# A nanobody against an Xre family regulator: reading the interface one mutant at a time

The target is an Xre family transcriptional regulator from Weissella, possibly only one domain of it. The site poses a mixed chemical problem. Its helices present a greasy strip, Trp5, Ile8, Val31, Val32 and Ile35, hemmed in by charge: Asp25, Glu29, Asp36 and Glu59 on the acidic side, Arg13 and Arg34 on the basic side. A binder has to cover the strip without leaving those charges poorly matched.

The structures here are models, and every statement about binding rests on computed interface scores, not on experiments. Numbering is sequential along each chain, so binder positions do not follow an antibody scheme.

Target sequence: MARTWNEITADYRSNANPETMLIVDALTELVVRRIDLGLTQAEVAKRANVPQSTIARIESLNKGLPSLKSLVKYANAVEIDLRLALIPFEDEAKN

The binder is a nanobody, and its three variable loops (CDRs) supply the contacts discussed below.

Starting design: QVQLQESGGGLVQSGGSLRLSCAASRNIDSFLALGWYRQAPGNQRELVASIFPPGITKYVDSVKGRFTISRDIAENTVYLQMNSLNPEDTAVYYCKGYLFRSDDGASYWGKGTQVTVSS

The two are predicted to dock like this:
């Protein structure tokens, strides 16, 4: 049975801390990119030089959250340069 | 089969507001992402705003602070509230939905709704 993205991410979203949600949200946007490019999981795996089962596991989240290394490999395979940014909280006066 | 139907476009004066609606033929909570795109004459279609579960929104810089994407799960509808419109916002606005599948993905476009902003 095919699971929706909401069903796949439900456990992480229900009990998520901010760190978990950053990874889930990043992966969500990467999967959108895969779909925009018209790529299957197998085609992403070929680009990333990993087994298809690795991509399937990343997208299924059933063995925990992907590592940053896995996210970078996925991102490169879908033509995204994944960057970490530190964004200061906004000044009260700008509200 | 997924169908998306936009509505709410029209003619508005500069500085005015419009609210676009995108009605979906299936539960919008099942989408990986939903978004609004626009295409002005002679230009390529460009992203305007996206909404991701559970309600995370993103905007292109040119519309930040003026446009708001939102959703109503009970009505199976995504909205784009457009305030402080200017003539450069004139375009056909399209709704796009993304469905997750492991062996491929599917994305679906609406037919579009015209927004015209007069000076």
């Amino acid at each position: 049975m095919a699971r929706t993205w909401n069903e796949i991410t439900a456990d992480y979203r229900s009990n998520a801390n901010p760190e978990t949600m950053l990874i889930v949200d990043a992966l969500t946007e990467l999967v959108v990119r895969r779909i925009d490019l018209g790529l299957t999981q197998a085609e992403v795996a070929k680009r990333a030089n990993v087994p298809q089962s690795t991509i399937a596991r990343i997208e299924s989240l059933n063995k925990g959250l992907p590592s940053l290394k896995s996210l970078v490999k996925y991102a490169n395979a879908v033509e995204i340069d994944l960057r970490l940014a530190l964004i200061p909280f906004e000044d009260e006066a700008k509200n | 089969q997924v169908q998306l139907q936009e509505s709410g476009g029209g003619l508005v004066q500069s500085g005015g507001s419009l609210r676009l609606s995108c009605a979906a033929s299936r539960n919008i909570d099942s989408f990986l992402a939903l978004g609004w795109y626009r295409q002005a004459p002679g230009n390529q279609r460009e992203l305007v705003a996206s909404i991701f579960p559970p309600g995370i929104t993103k905007y292109v810089d040119s519309v930040k602070g003026r446009f708001t994407i939102s959703r109503d799960i009970a009505e199976n509808t995504v909205y784009l509230q457009m305030n402080s419109l200017n003539p450069e916002d004139t375009a056909v606005y399209y709704c796009k939905g993304y469905l997750f599948r492991s062996d491929d993905g599917a994305s679906y476009w609406g037919k579009g709704t015209q927004v015209t902003v007069s000076s």

In the starting model, CDR1 and CDR3 cover most of the greasy strip, while CDR2 lies towards Arg13 and Glu29. Each mutant below carries two substitutions and is compared with the running best, which at the outset is this starting design.

## 1. p.Phe100Leu and p.Ala106Phe

Both substitutions are in CDR3. Phe100 packs against the target's Trp5, Ile8, Val31 and Glu59, whereas Ala106 only grazes the target's Ile35.

The mutant scores level with the running best, which stays unchanged. Leu100 keeps Trp5 and Val31 but gives up Ile8 and Glu59, and Phe106 touches Ile35 as lightly as alanine did. Nearby, binder Asp103 now packs against the target's Gln41, while Ser102 loses its backbone hydrogen bond to that residue. Leucine is smaller than phenylalanine but still nonpolar, which may be why so little changes.

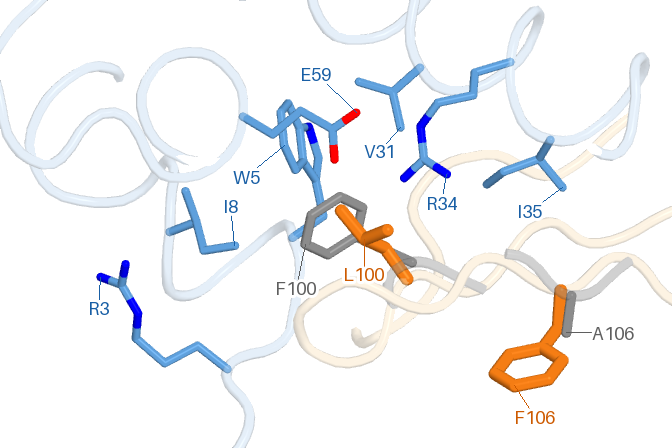
Close-up of p.Phe100Leu and p.Ala106Phe, with the old side chains in gray, the new ones in orange and target residues, including Trp5, Ile8, Val31 and Glu59, in blue. Each close-up shows one of several predicted models, with close polar atoms joined by dashes; only those that persist from model to model count as bonds in the text.

## 2. p.Ala33Gly and p.Asp103Pro

Ala33, in CDR1, lightly touches the target's Val32. Asp103, in CDR3, has similarly slight contact with the target's Thr40 and Gln41.

There is a large predicted loss, and the running best is retained. The model no longer settles on a trustworthy placement, so there are no new contacts to interpret. Glycine adds backbone freedom and proline removes it, so either could plausibly disturb a loop; this pair cannot say which does.

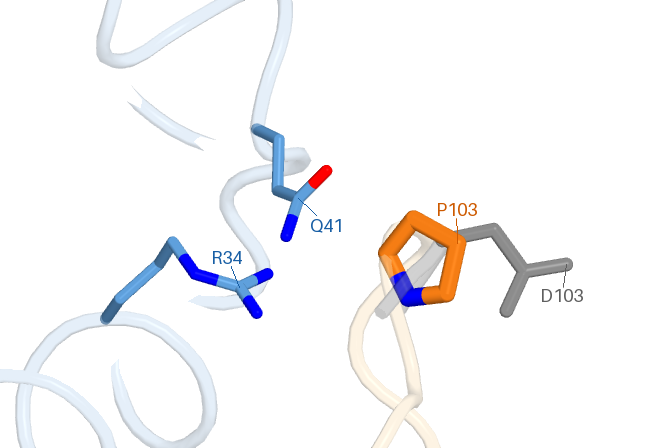
Close-up of p.Asp103Pro with the target's Arg34 and Gln41.

## 3. p.Pro53Ser and p.Asp103Ile

Pro53, in CDR2, packs on the target's Asn6 and makes a backbone hydrogen bond to Arg13. Asp103 again starts from its slight contact with Thr40 and Gln41.

This mutant and the running best are nearly tied, so nothing is carried forward. Ser53 makes only glancing contact with the target's Trp5, Asn6, Arg13 and Thr28, and the bond to Arg13 is gone. Ile103 packs on Gln41, binder Phe52 adds contact with Val32, and binder Ile56 packs on Asp25. These nonpolar gains may offset what position 53 gives up.

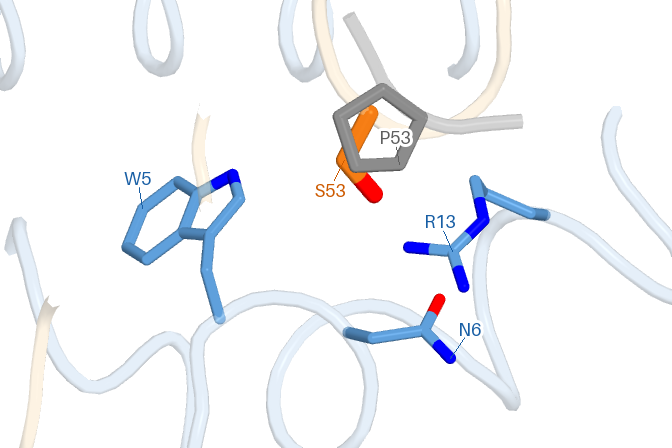
Close-up of p.Pro53Ser with the target's Trp5, Asn6 and Arg13.

## 4. p.Leu32Ile and p.Gly105Tyr

Leu32, in CDR1, packs on the target's Trp5, Thr28, Val31 and Val32, in the middle of the greasy strip. Gly105, in CDR3, barely reaches Arg34 and Ile35.

The mutant scores below the running best, which remains in place. Yet Ile32 keeps all four of leucine's contacts. Tyr105 packs on the target's Ile35, Gly38 and Leu39 and hydrogen-bonds to the backbone of Gly38, while binder Phe52 picks up Val32. The contacts do not explain this loss; if anything, they point the other way.

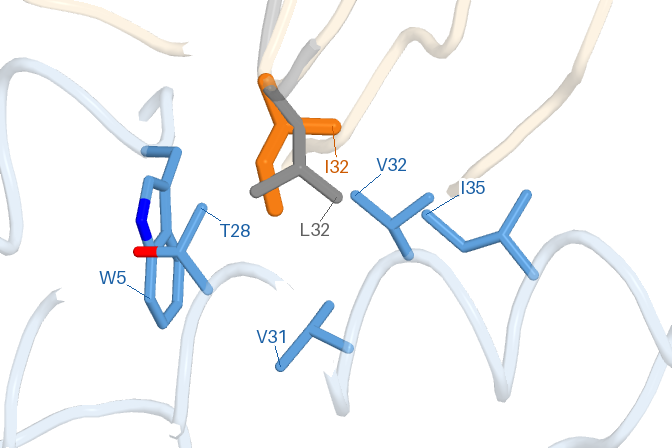
Close-up of p.Leu32Ile with the target's Trp5, Thr28, Val31, Val32 and Ile35.

## 5. p.Asp29Thr and p.Ile56His

Asp29, in CDR1, hydrogen-bonds to the target's Asn6 through both its backbone and its side chain. Ile56, in CDR2, only brushes Arg13 and Asp25.

The predicted change is negligible, and the running best stands. Thr29 loses both hydrogen bonds and merely grazes Asn6. His56, by contrast, packs on Asp25 and hydrogen-bonds to Glu29. A polar side chain at 56 suits this acidic patch, and its new contacts may pay for those lost at 29.

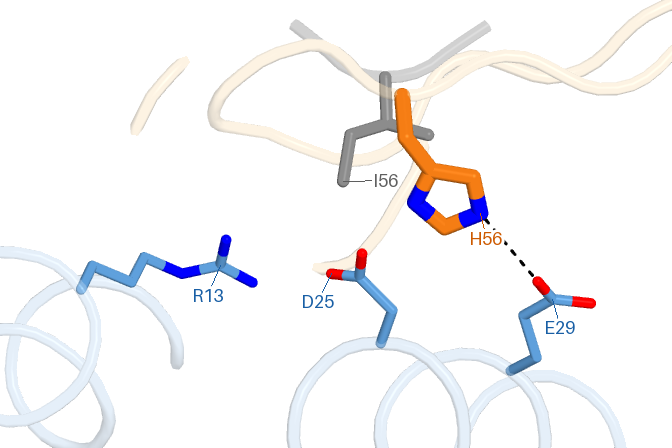
Close-up of p.Ile56His with the target's Arg13, Asp25 and Glu29.

## 6. p.Ser102Arg and p.Ser107Asp

Both substitutions are in CDR3. Ser102 gives a backbone hydrogen bond to the target's Gln41, and Ser107 lies lightly against Ile35.

The mutant scores far below the running best, so the latter is kept. No reliable pose emerges. One possible reason is that a large, charged arginine fits poorly close to the target's Arg34, but the aspartate arrives at the same time and may share the blame.

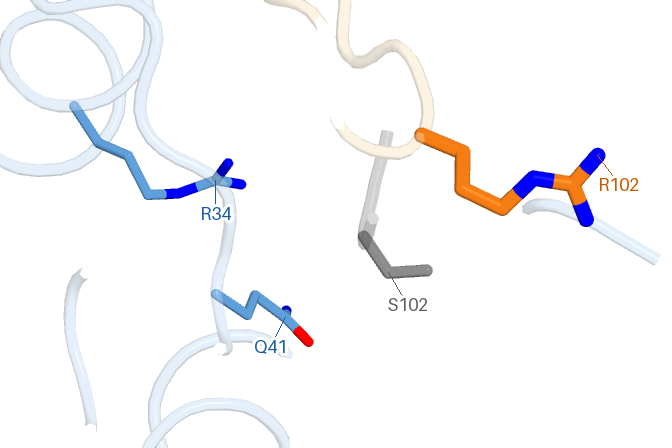
Close-up of p.Ser102Arg, laid onto the earlier design's pose, with the target's Arg34 and Gln41.

## 7. p.Ser30Gly and p.Tyr98Lys

Ser30, in CDR1, packs on the target's Thr4. Tyr98, in CDR3, packs on Val32, Ile35 and Asp36 and also hydrogen-bonds to Asp36.

The predicted loss is large, and the running best carries on. Lys98 still packs on Val32 and Asp36 and forms a salt bridge with Asp36, but it no longer covers Ile35. Gly30 just grazes Thr4. Elsewhere Phe52 gains Val32, Leu32 loses Thr28, and Ser102 loses its bond to Gln41. A plausible reading is that the added charge does not replace tyrosine's aromatic surface.

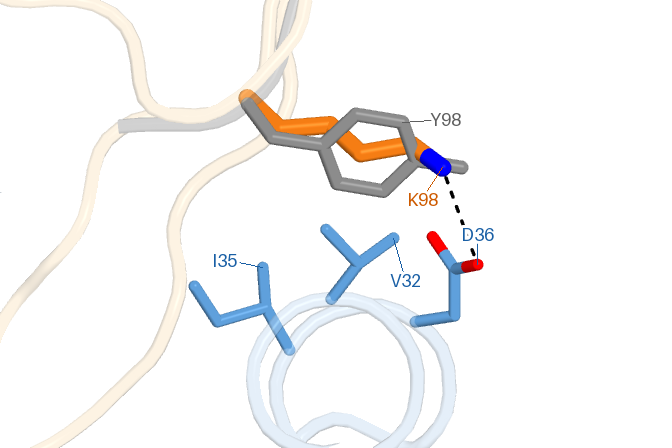
Close-up of p.Tyr98Lys with the target's Val32, Ile35 and Asp36.

## 8. p.Tyr98Leu and p.Asp103Glu

Tyr98 is changed again, from the same contacts with Val32, Ile35 and Asp36. Asp103 still has only its light touch on Thr40 and Gln41.

Once more the mutant falls far below the running best, which is not replaced. The model offers no dependable placement. Leucine is nonpolar but has neither an aromatic ring nor a hydroxyl, which may leave this mixed greasy and acidic spot poorly served. The change at 103 keeps the charge and adds length, and its share cannot be separated.

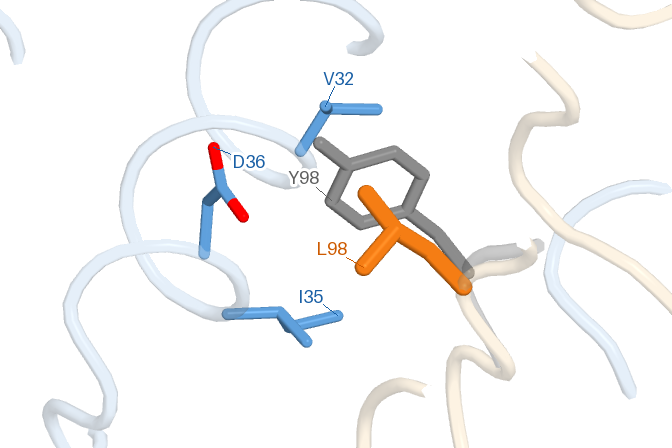
Close-up of p.Tyr98Leu with the target's Val32, Ile35 and Asp36.

## 9. p.Ser30Leu and p.Phe52Asn

Ser30 packs on the target's Thr4. Phe52, in CDR2, packs on Thr28 and Glu29.

A predicted loss follows, and the running best holds. Leu30 remains packed on Thr4, but Asn52 has only slight contact with Asp25, and the neighboring Pro53 loses its backbone hydrogen bond to Arg13. The small, polar asparagine probably covers too little of the surface that phenylalanine occupied.

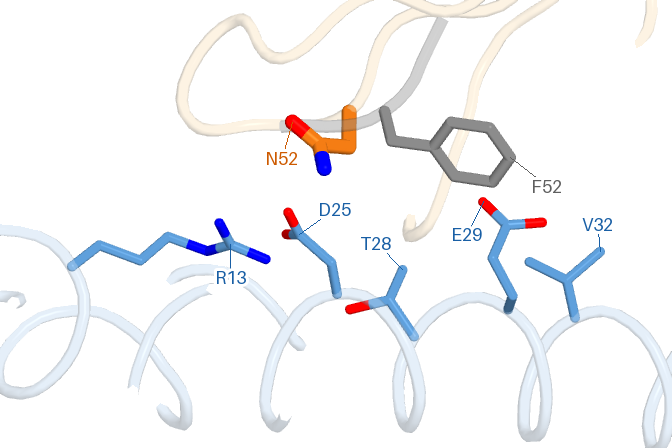
Close-up of p.Phe52Asn with the target's Arg13, Asp25, Thr28, Glu29 and Val32.

## 10. p.Tyr98Lys and p.Phe100Lys

Here both large CDR3 aromatics change together. Tyr98 covers the target's Val32, Ile35 and Asp36; Phe100 covers Trp5, Ile8, Val31 and Glu59.

The mutant scores far below the running best, and neither lysine is carried forward. The modelled complex has no trustworthy pose. Acidic residues lie near both positions, but so does most of the greasy strip, and two charged side chains are likely a poor exchange for two aromatic rings.

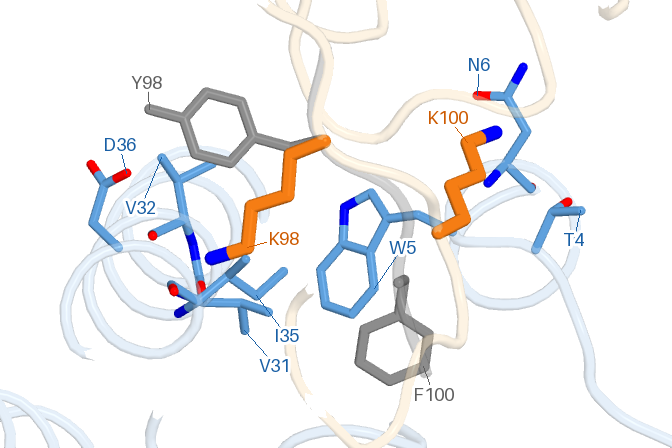
Close-up of p.Tyr98Lys and p.Phe100Lys, laid onto the earlier design's pose, with target residues including Trp5, Val31, Val32, Ile35 and Asp36.

## 11. p.Leu32Arg and p.Ala33Val

Leu32 packs on the target's Trp5, Thr28, Val31 and Val32, and its neighbor Ala33 touches Val32 lightly.

Again there is a large predicted loss, leaving the running best as it was. No dependable pose survives. Placing a positive charge against Trp5 and two valines is the likelier problem, though the bulkier valine at 33 may contribute.

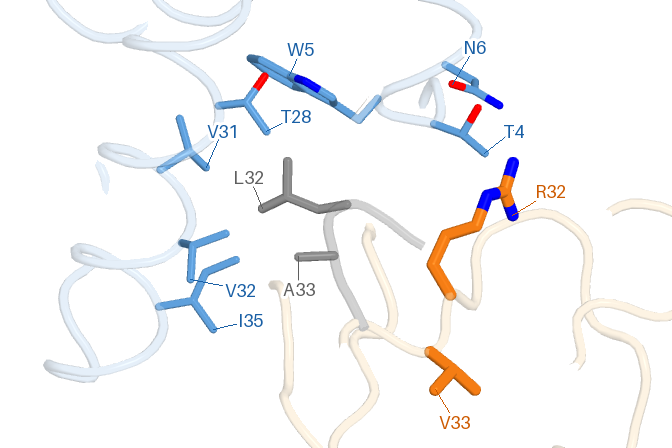
Close-up of p.Leu32Arg and p.Ala33Val, laid onto the earlier design's pose, with target residues including Trp5, Thr28, Val31 and Val32.

## 12. p.Asp29Trp and p.Ser102Asn

Asp29 makes its two kinds of hydrogen bond to the target's Asn6, and Ser102 makes its backbone hydrogen bond to Gln41.

The mutant drops far below the running best, which continues unchanged. The prediction gives no reliable placement for either new residue. Tryptophan is much larger than aspartate and may not fit beside Asn6, but the pair leaves the cause open.

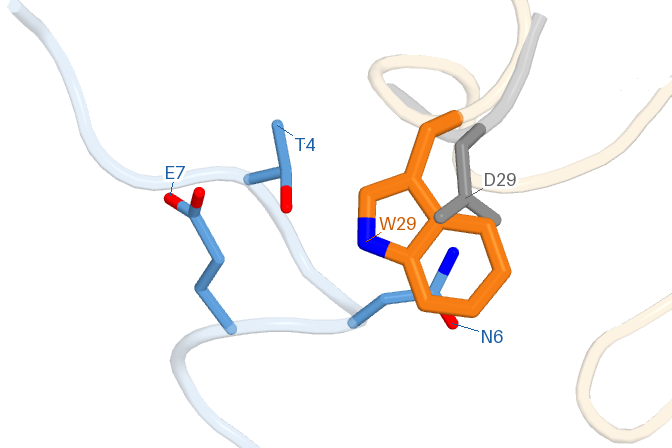
Close-up of p.Asp29Trp with the target's Thr4, Asn6 and Glu7.

## 13. p.Pro53Gln and p.Phe100Asn

Pro53 packs on the target's Asn6 and hydrogen-bonds to Arg13 through its backbone. Phe100 packs on Trp5, Ile8, Val31 and Glu59.

The result is far below the running best, so both substitutions are dropped. Gln53 packs on Asn6 and hydrogen-bonds to the backbone of Trp5 and Asn6. Asn100 hydrogen-bonds to Arg34 and Glu59 but packs only on Val31. Asp29 loses a hydrogen bond to Asn6, and Ser102 loses its bond to Gln41. The new polar contacts apparently do not make up for the nonpolar cover lost over Trp5 and Ile8.

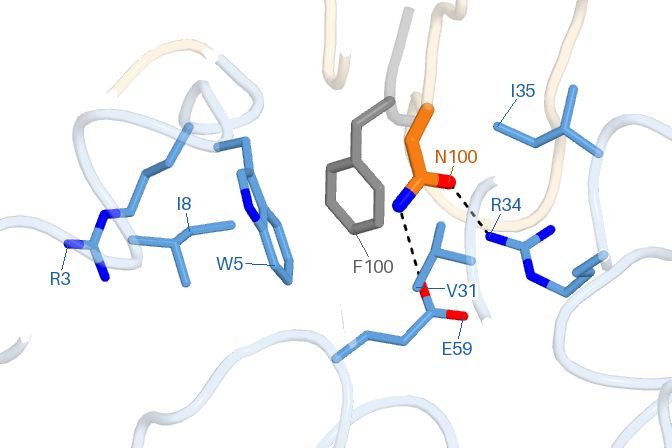
Close-up of p.Phe100Asn with target residues including Trp5, Ile8, Val31, Arg34 and Glu59.

## 14. p.Asp29Ser and p.Lys58Leu

Asp29 hydrogen-bonds to the target's Asn6. Lys58, in CDR2, packs on Glu29 and forms a salt bridge with it.

The mutant scores below the running best, which is kept. Ser29 only grazes Asn6, and Leu58 still packs on Glu29 but cannot pair with its charge. The missing salt bridge is a reasonable suspect, since p.Asp29Thr also loses the Asn6 bonds without a net cost, albeit alongside a helpful-looking histidine.

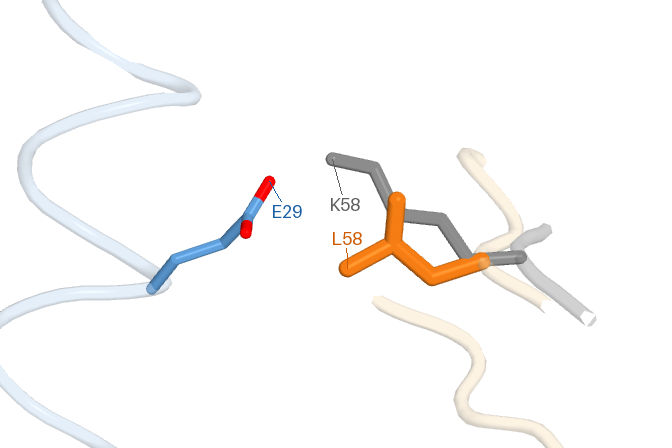
Close-up of p.Lys58Leu with the target's Glu29.

## 15. p.Phe100Tyr and p.Ser102Gly

Phe100 packs on the target's Trp5, Ile8, Val31 and Glu59. Ser102 contributes a backbone hydrogen bond to Gln41.

The mutant scores above the running best and takes its place, so Tyr100 and Gly102 are carried forward. Tyr100 retains every packing contact and adds a hydrogen bond to Glu59. Gly102 hydrogen-bonds through its backbone to Arg34 as well as Gln41. Tyrosine keeps the aromatic ring while adding a polar group, which may help beside Glu59, though the gain belongs to the pair.

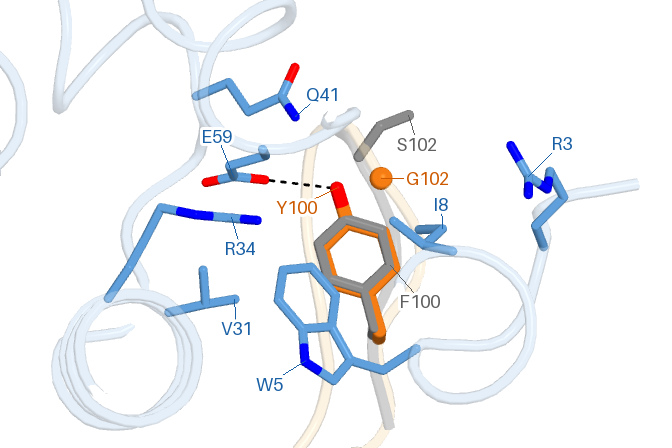
Close-up of p.Phe100Tyr and p.Ser102Gly with target residues including Trp5, Ile8, Val31, Arg34, Gln41 and Glu59.

## 16. p.Ile56Trp and p.Asp103Pro

In the new running best, Ile56 barely meets the target's Met21 and Asp25. Asp103 makes a backbone hydrogen bond to Arg34 and a backbone-to-backbone one with Gln41.

There is a further predicted gain, and this mutant becomes the running best, with Trp56 and Pro103 carried forward. Trp56 packs on Asp25 and Glu29 and hydrogen-bonds to Asp25. Pro103 keeps the bond with Gln41 but not the one to Arg34. Tryptophan's size and polar ring nitrogen may explain its better reach, but the two effects are not isolated.

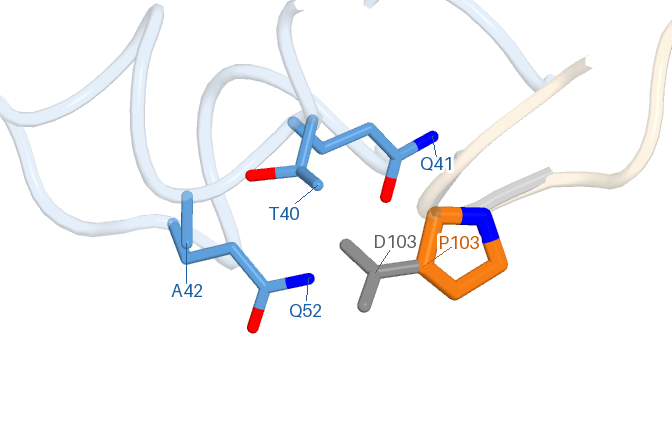
Close-up of p.Asp103Pro with the target's Thr40, Gln41, Ala42 and Gln52.

## 17. p.Tyr98Thr and p.Leu99Asn

Tyr98 still packs on the target's Val32, Ile35 and Asp36 and hydrogen-bonds to Asp36. Leu99 only skims Ile35.

The mutant scores below the running best, which therefore stays. Thr98 keeps Val32 and Ile35 but loses Asp36, and Asn99 makes the same faint contact as leucine. Pro103 gains a backbone hydrogen bond to Arg34, and Ser107 gains one to Asp36. Even so, the small threonine probably cannot replace the aromatic surface of tyrosine.

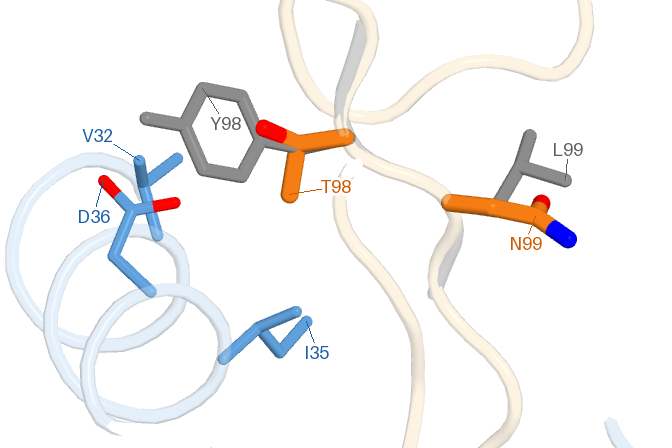
Close-up of p.Tyr98Thr and p.Leu99Asn with the target's Val32, Ile35 and Asp36.

## The final design

The overall best is the mutant from section 16, carrying p.Ile56Trp, p.Phe100Tyr, p.Ser102Gly and p.Asp103Pro. It scores far above the starting design, and its interface is modelled with confidence.

Final design: QVQLQESGGGLVQSGGSLRLSCAASRNIDSFLALGWYRQAPGNQRELVASIFPPGWTKYVDSVKGRFTISRDIAENTVYLQMNSLNPEDTAVYYCKGYLYRGPDGASYWGKGTQVTVSS

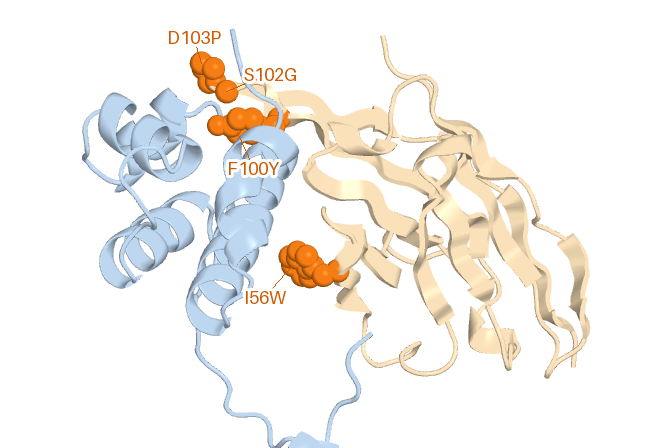
The whole final complex, with the target in pale blue, the binder in pale orange and the side chains that differ from the start as orange spheres.

## What this target wants from a binder

The predictions favor aromatic side chains at the heart of CDR3. Position 98 wants tyrosine: lysine, leucine and threonine all score lower, always with a second change present. Position 100 wants a ring over Trp5, Ile8 and Val31, preferably tyrosine; leucine is tolerated, while the mutants with lysine or asparagine fare much worse.

Around that core, leucine suits position 32, and arginine there looks risky. Phenylalanine at 52 and lysine at 58 appear worth keeping, the latter for its salt bridge with Glu29. Tryptophan at 56 reaches Asp25 and Glu29, and histidine also finds contacts there. Lys96, never varied, pairs with Asp36.

At 102, glycine belongs to a favored pair, while arginine and asparagine appear only in mutants that fail badly. Proline at 103 depends on its company: it accompanies a large loss beside Gly33 and a gain beside Trp56. The hydrogen bonds of Asp29 look dispensable, as they are absent from the final interface.

Above all, the predictions advise against trading nonpolar cover for charge or extra hydrogen bonds. Polar groups seem to serve best when they come with a ring, as in tyrosine and tryptophan. Because every mutant pairs two substitutions, these remain inferences, and testing the changes singly would sharpen them.